Side chains at the interface of a thioesterase minibinder

The target is 4-hydroxybenzoyl-CoA thioesterase/acyl-CoA thioester hydrolase, a member of an enzyme family that cleaves thioesters of coenzyme A. The site combines a stretch of beta strand with a neighboring helix and nearby loops, and the binder is a miniprotein of 81 residues. All structures and binding effects described here are computed, and none has been measured.

Target sequence: MKEAQKGEFSLSVRVYIEDTDAGGIVYYVNYLKFMERARTEMMRSLGFDKAAVGGDGQLMVVHSAAVNYRKPARLDDELRVSAKVIQCRRSYLVFRQEVRRAGSEELLCEGEIKVACVDGQTMKPKAMPKAITEALNTEE

Starting binder sequence: GPRLLKKTDEFRVLAEIDPNGILYAMRFPNGSNFSTEMVGKPVPLSKEKQEELMEVMRKALNERPELSMKEMLEVVEKFLQ

Computed backbone of the complex, before any changes:
């Protein structure tokens, strides 16, 4: 537990006008889009791209999301969006994700996102590809 | 659009089920459009069951106005089972 950088991934995101509402702040569901991008790029950095969808018929879908917002992100902010796997199970992952203002590292929001592996046709739970669980477990 | 589930002296809880069947439940401080908590959950329900779920959520908030949105996920998950 001495290396805080281990198992962490982050993505830089610039807030554009399409991300904001009439008040000039990021609309709450768009934080989920930023978090999804970060999870996607984390998996890509581990050697997995979106092609895992459709390979053996597995699909990774958001099962649930819980987000706490502390301060708004605004137009033109540069954000650091983190992703860390905090739970890895046979058919799902739980991510802890944070959105921080770049530079200051001011915490703007934090969330727990449960992502389930399902059969792409039935949408019922299915075991994740072993390569994914093995890649995530080597960080322990 | 979002529907009001509960209003207290300090906050409001709103919920909506979007066209893709995703429930969003959110807490807003009174007088603010900036949510402090949000949960999202797919709810593959008929429109009749969607209305029942909304009433279950309202009842939960009436019993426990301080119920967190994460605890609201538990209420929703129980309804789906």
């Amino acid at each position: 537990m001495k290396e805080a950088q281990k198992g962490e991934f982050s993505l830089s995101v610039r807030v554009y006008i399409e991300d904001t509402d009439a008040g000039g702040i990021v609309y709450y569901v768009n934080y989920l889009k930023f978090m999804e991008r970060a999870r996607t790029e984390m998996m890509r950095s581990l050697g997995f791209d979106k092609a895992a969808v459709g390979g053996d018929g597995q699909l990774m879908v958001v099962h649930s999301a819980a987000v706490n917002y502390r301060k708004p992100a605004r137009l033109d902010d540069e954000l650091r969006v983190s992703a860390k796997v905090i739970q890895c199970r046979r058919s799902y992952l739980v991510f802890r994700q944070e959105v921080r203002r770049a530079g200051s590292e001011e915490l703007l929001c934090e969330g727990e996102i449960k992502v389930a592996c399902v059969d792409g046709q039935t949408m019922k739970p299915k075991a994740m590809p072993k390569a994914i669980t093995e890649a995530l477990n080597t960080e322990e | 659009g979002p529907r009001l589930l509960k209003k207290t002296d300090e906050f409001r809880v709103l919920a909506e089920i979007d066209p893709n069947g995703i429930l969003y439940a959110m807490r807003f401080p009174n007088g603010s459009n900036f949510s402090t908590e949000m949960v999202g959950k797919p709810v593959p329900l008929s429109k009749e069951k969607q209305e029942e779920l909304m009433e279950v959520m309202r009842k939960a908030l009436n019993e426990r106005p301080e119920l967190s949105m994460k605890e609201m996920l538990e209420v929703v998950e129980k309804f789906l089972q």

The target strand runs through Val62 to Tyr69 and leads into a loop at Arg70 to Pro72, while the helix presents Tyr28, Val29 and Leu32. The binder's fourth strand pairs with the target strand through backbone hydrogen bonds. Each design carries one binder mutation and is compared with the baseline, the best design so far.

We begin with Val39 to Glu. This valine, in the pairing strand, rests against target Ala66. The design is strongly disfavored by the calculation, and no reliable bound arrangement emerges. A likely reason is that a carboxylate beside a methyl group loses water without gaining a polar partner.

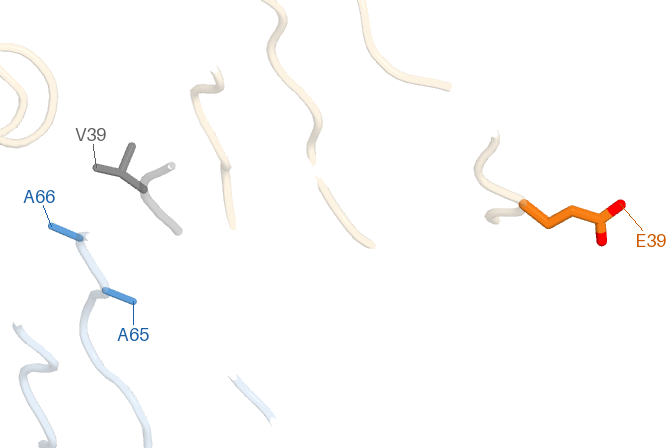
Val39 to Glu overlaid on the baseline pose, with the old side chain in gray, the new one in orange, and target Ala65 and Ala66 in blue. The close-ups each come from a single predicted structure, whose polar contacts are dashed; the text follows the consensus of the predictions, so the two can differ.

Met26 to Phe changes a residue of the binder's third strand that touches target Tyr28. By the model, this design is less likely to bind. Its placement is uncertain, but a rigid ring may need more room than the flexible methionine does.

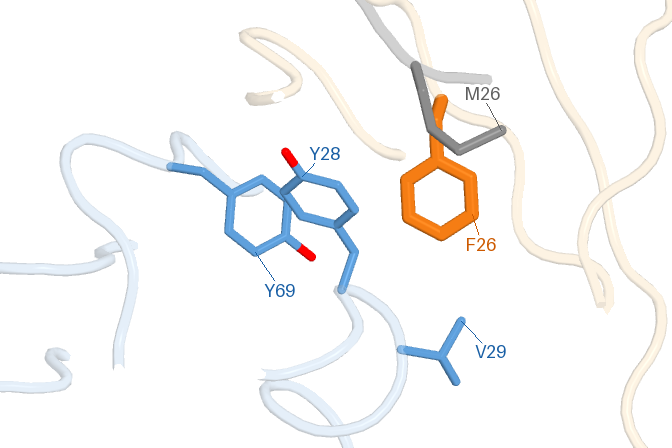
Met26 to Phe, with target Tyr28, Val29 and Tyr69.

Next comes Met38 to Arg. The methionine reaches from the pairing strand to target Tyr28, Leu32 and Tyr69, and its backbone hydrogen bonds with that of Val67. The design is far inferior by the score. The model cannot place it with confidence, plausibly because a charge is costly to bury among these largely nonpolar groups.

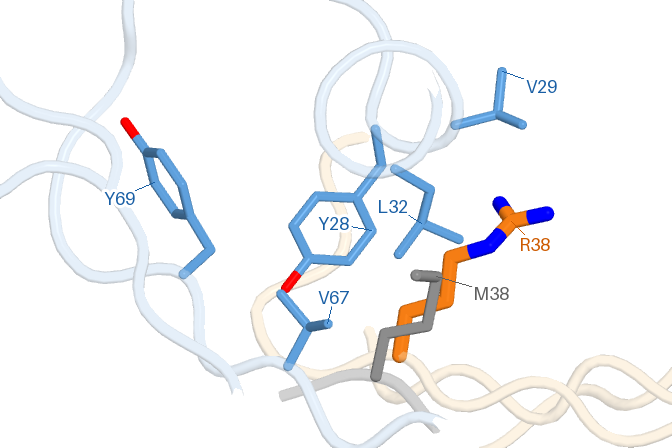
Met38 to Arg, with target Tyr28, Val29, Leu32, Val67 and Tyr69.

Met38 to Phe puts an aromatic ring where methionine meets the same leucine and tyrosines. The calculation strongly disfavors it, again without a dependable pose. Phenylalanine is hydrophobic, so the trouble probably lies in its width and stiffness.

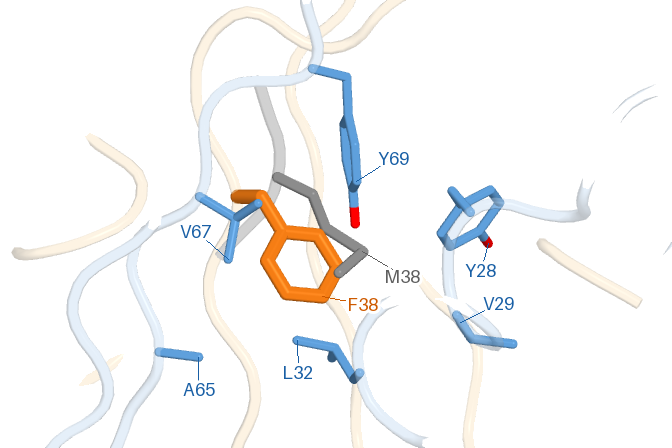
Met38 to Phe, with target Tyr28, Val29, Leu32, Ala65, Val67 and Tyr69.

Met38 to Val offers that cluster a short, branched side chain. This design is less likely to bind, by the model, and its position on the target is unresolved. Valine may lack the reach of methionine. The starting design remains the baseline.

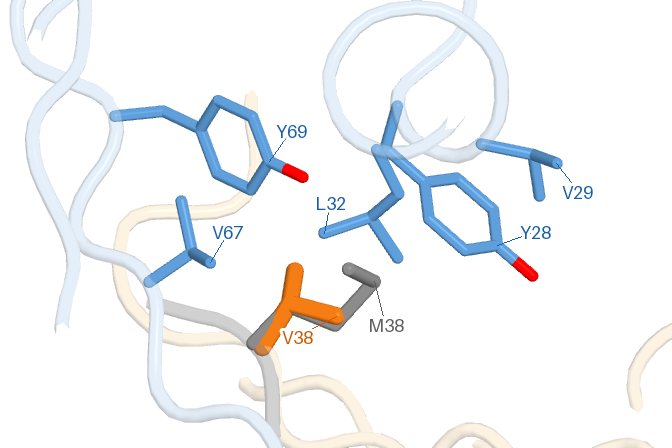
Met38 to Val, with target Tyr28, Val29, Leu32, Val67 and Tyr69.

Gly40 to Ala adds a methyl group to a residue whose backbone pairs with target Ala65. The design is strongly favored by the calculation and becomes the baseline. The backbone bond persists, and binder Met38 now also packs against target Val67. Alanine allows fewer backbone conformations than glycine, so it may hold the strand in a shape ready for pairing.

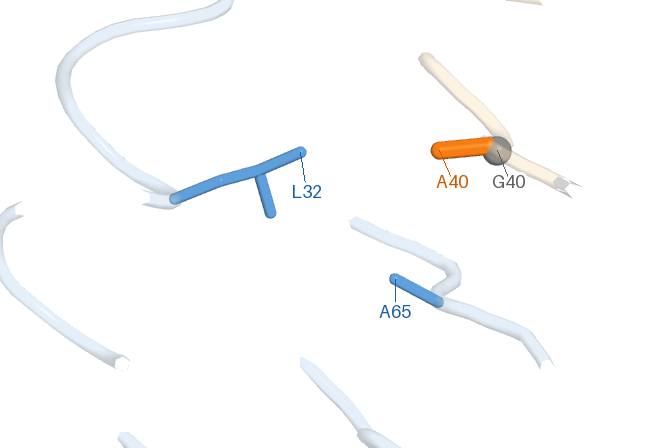
Gly40 to Ala, with target Leu32 and Ala65.

Phe34 to Asn alters a binder loop, where the ring lies against target Ile25 and the stretch from Tyr69 to Pro72. The design is superior by the score, and Asn34 is carried forward. The asparagine has no stable target contact, but binder Ser35 now touches target Arg70, and binder Thr36 packs against target Tyr69. Meanwhile target Tyr28 loses its hydrogen bond from binder Glu16 and its contact with binder Met38. These exchanges do not readily explain the gain, though asparagine may suit the bend of the loop.

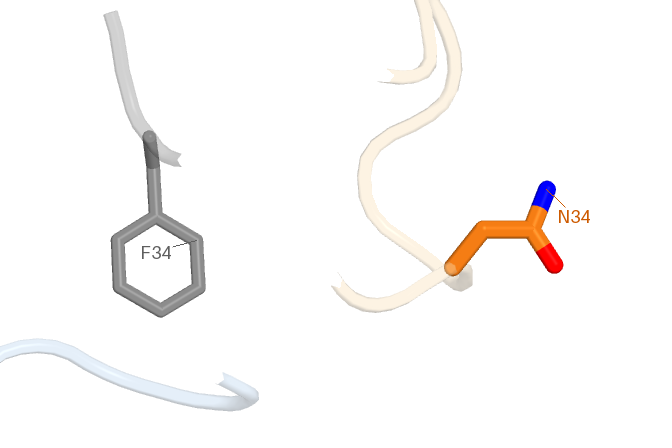
Phe34 to Asn, with the earlier binder overlaid on the new pose and no target residue near enough to draw.

Pro42 to Val changes a residue of the pairing strand that only grazes target Val62 and His63. By the model, the design is much less likely to bind. Valine makes a new backbone hydrogen bond with His63, but binder Lys41 loses its own bond to that backbone, and the recently gained packing by binder Ser35 and Thr36 disappears. Proline may set a strand geometry that matters more than the added bond.

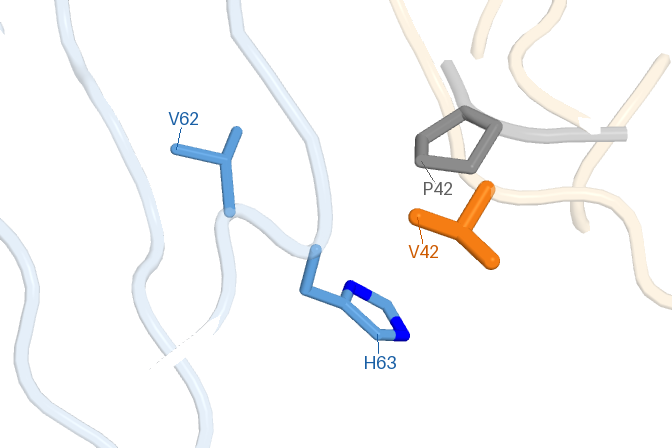
Pro42 to Val, with target Val62 and His63.

Now consider Lys41 to Tyr. The lysine lies along target His63 and hydrogen bonds to both its side chain and its backbone. The design is far inferior by the score. Tyrosine touches His63 and Ser64 but makes neither bond, and binder Tyr24, Phe28 and Thr36 lose their packing against target Val29, Tyr28 and Tyr69, respectively. The lysine's bonds seem to help seat the whole binder.

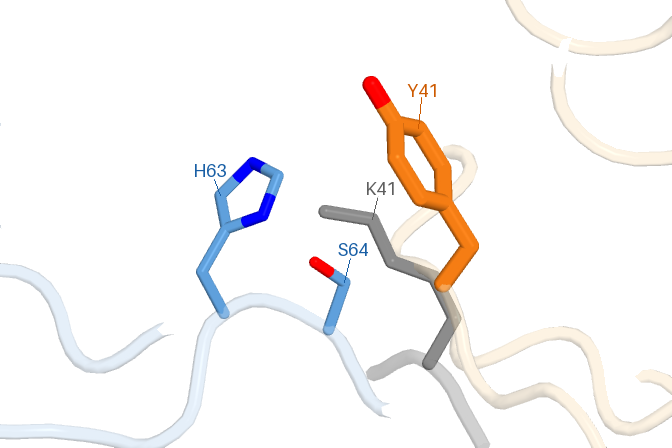
Lys41 to Tyr, with target His63 and Ser64.

Leu73 to Lys takes us to the binder's second helix, where leucine leans on target Ser64. The calculation strongly disfavors the design and finds no trustworthy pose. A charge may be poorly tolerated at this contact, or it may disturb how the helix sits within the binder.

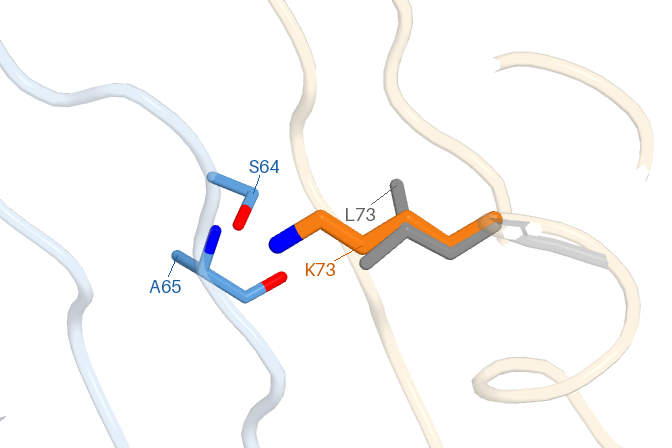
Leu73 to Lys overlaid on the baseline pose, with target Ser64 and Ala65.

Ser35 to Pro replaces the binder loop residue that touches target Arg70. This design is more likely to bind, by the model, and becomes the baseline. Proline settles against target Tyr28 and Tyr69, and binder Met38 regains Tyr28. In exchange, binder Thr36, Met38 and Lys70 stop packing against target Tyr69, Val67 and Ala66, respectively. Proline probably stiffens the loop while offering a compact nonpolar surface to the aromatic rings.

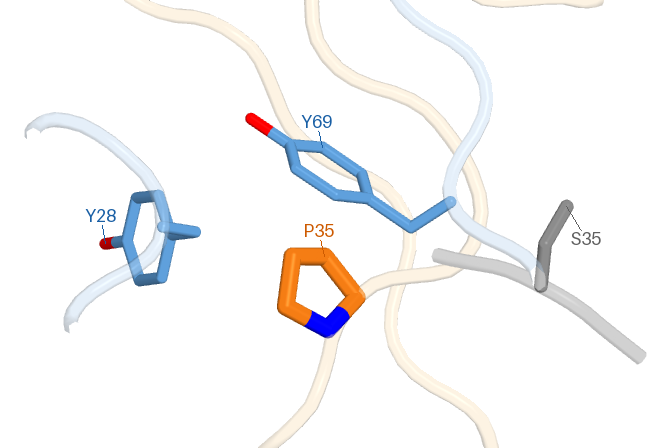
Ser35 to Pro, with the earlier binder overlaid on the new pose beside target Tyr28 and Tyr69.

Met26 to Ala shortens the third-strand side chain that meets target Tyr28. The design is favored by the calculation, and Ala26 joins the baseline. Alanine still touches Tyr28, while binder Tyr24, Asn34 and Lys70 gain contacts with target Leu32, Pro72 and Ala66, respectively. Together with the phenylalanine result, this suggests that a small residue here lets the surrounding surfaces come closer.

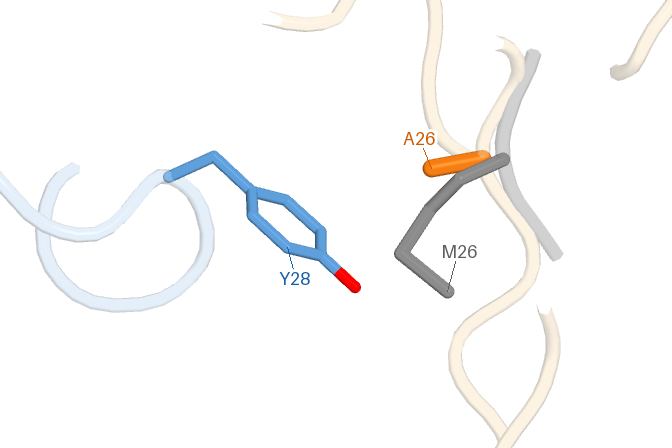
Met26 to Ala, with target Tyr28.

Ala40 to Ser adds a hydroxyl to the residue paired with target Ala65. The design is about level by the score, so the baseline keeps alanine. The backbone hydrogen bond is unchanged. Either small side chain may supply the restraint that glycine lacks.

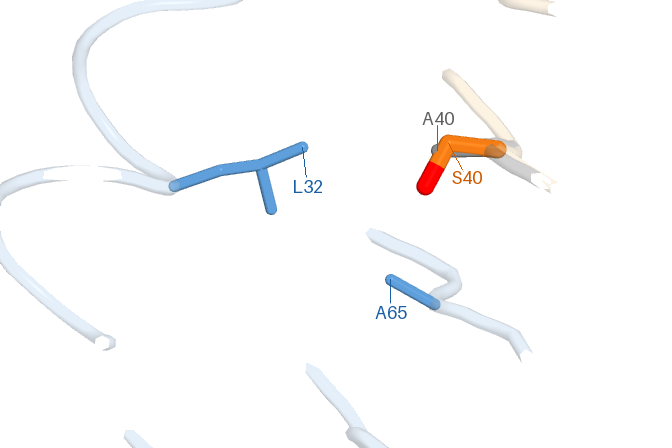
Ala40 to Ser, with target Leu32 and Ala65.

Pro35 to Ile swaps the ring lying against target Tyr28 and Tyr69 for a branched hydrocarbon. The design is disfavored by the calculation. Isoleucine touches both tyrosines, but binder Tyr24 loses target Leu32 and binder Asn34 loses target Pro72. Proline's advantage may therefore lie in how it shapes the loop.

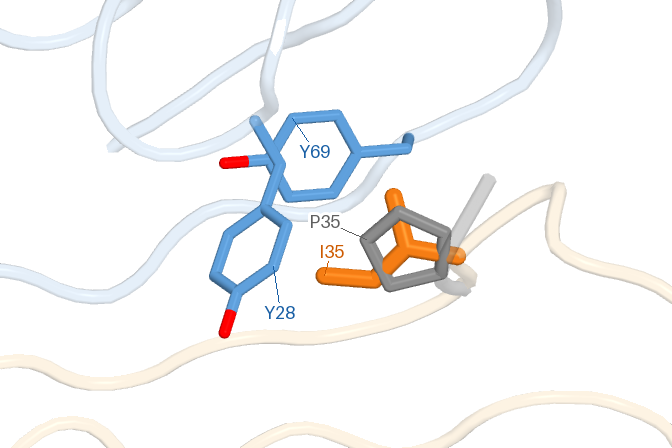
Pro35 to Ile, with target Tyr28 and Tyr69.

Tyr24 to Glu changes a third-strand residue that covers Val29 and Leu32 on the target helix. By the model, the design is much less likely to bind. Glutamate only brushes target Tyr28 and Val29, and binder Ala26, Asn34 and Lys41 lose their packing against target Tyr28, Pro72 and His63, respectively. A charged group is presumably a poor substitute for a broad ring over this hydrophobic patch.

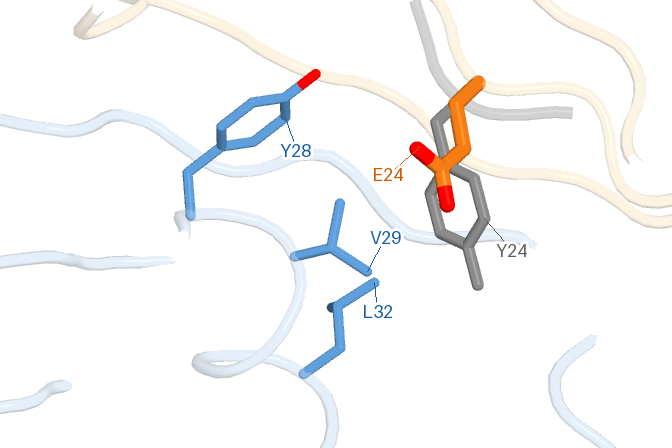
Tyr24 to Glu, with target Tyr28, Val29 and Leu32.

Glu77 to Lys reverses a charge on the binder's second helix, in only glancing contact with target His63 and Ser64. The calculation neither favors nor disfavors it appreciably, and the baseline stands. Lysine is just as peripheral, which probably explains the indifference, although binder Tyr24 does lose contact with target Leu32.

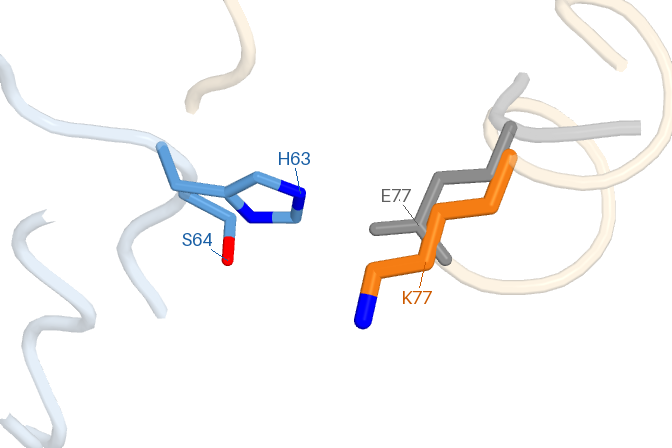
Glu77 to Lys, with target His63 and Ser64.

Met38 to Ile places a side chain of similar size where methionine contacts target Tyr28, Leu32 and Tyr69. The design is far inferior by the score. Isoleucine keeps both tyrosines and the backbone bond to Val67, but no longer reaches Leu32. Taken together, the substitutions here suggest a need for a long, flexible, uncharged side chain.

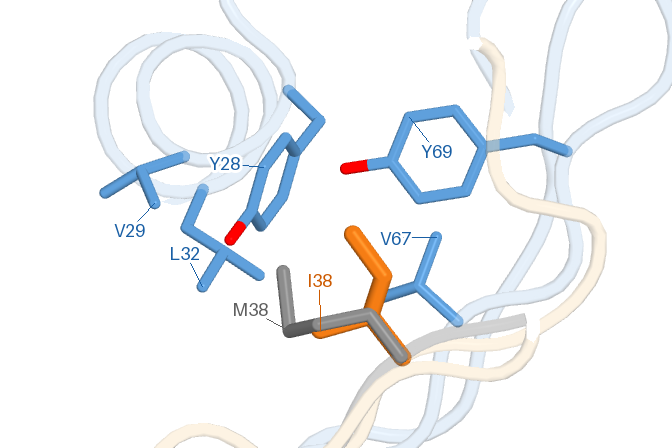
Met38 to Ile, with target Tyr28, Val29, Leu32, Val67 and Tyr69.

The best design overall combines Gly40 to Ala, Phe34 to Asn, Ser35 to Pro and Met26 to Ala. By the model, it is much more likely to bind than the starting design, and its interface is predicted with confidence.

Final binder sequence: GPRLLKKTDEFRVLAEIDPNGILYAARFPNGSNNPTEMVAKPVPLSKEKQEELMEVMRKALNERPELSMKEMLEVVEKFLQ

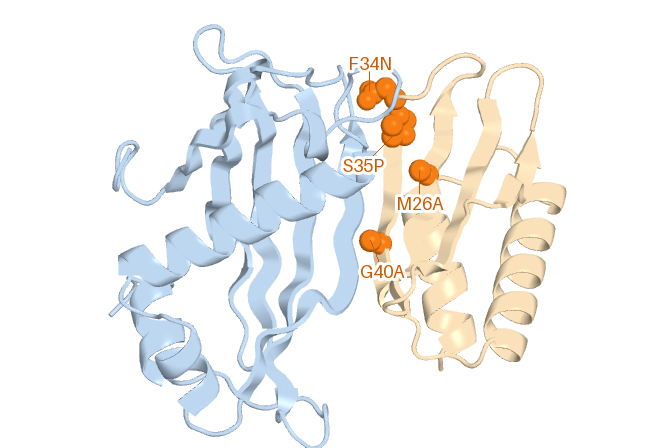
The final complex, with the target in pale blue, the binder in pale orange, and side chains that differ from the start as orange spheres.

Against this target, the predictions favor a binder strand whose positions 36, 38 and 40 pair with the backbones of target Tyr69, Val67 and Ala65. Along that strand they prefer methionine at 38, nonpolar valine at 39, alanine or serine at 40, lysine at 41 to hydrogen bond with target His63, and proline at 42. Around it they favor aromatic Tyr24 over the target helix, small Ala26 beside target Tyr28, an Asn34 and Pro35 loop that presents the proline to the target's tyrosines, and Leu73 against target Ser64. Either charge appears acceptable at binder position 77.

The predictions argue against the charged replacements tried at binder positions 24, 38, 39 and 73, a bulky residue at 26, glycine at 40, and branched or aromatic substitutes for Met38. They also discourage giving up Lys41 or Pro42 for a new local contact, since both exchanges come with losses elsewhere in the interface.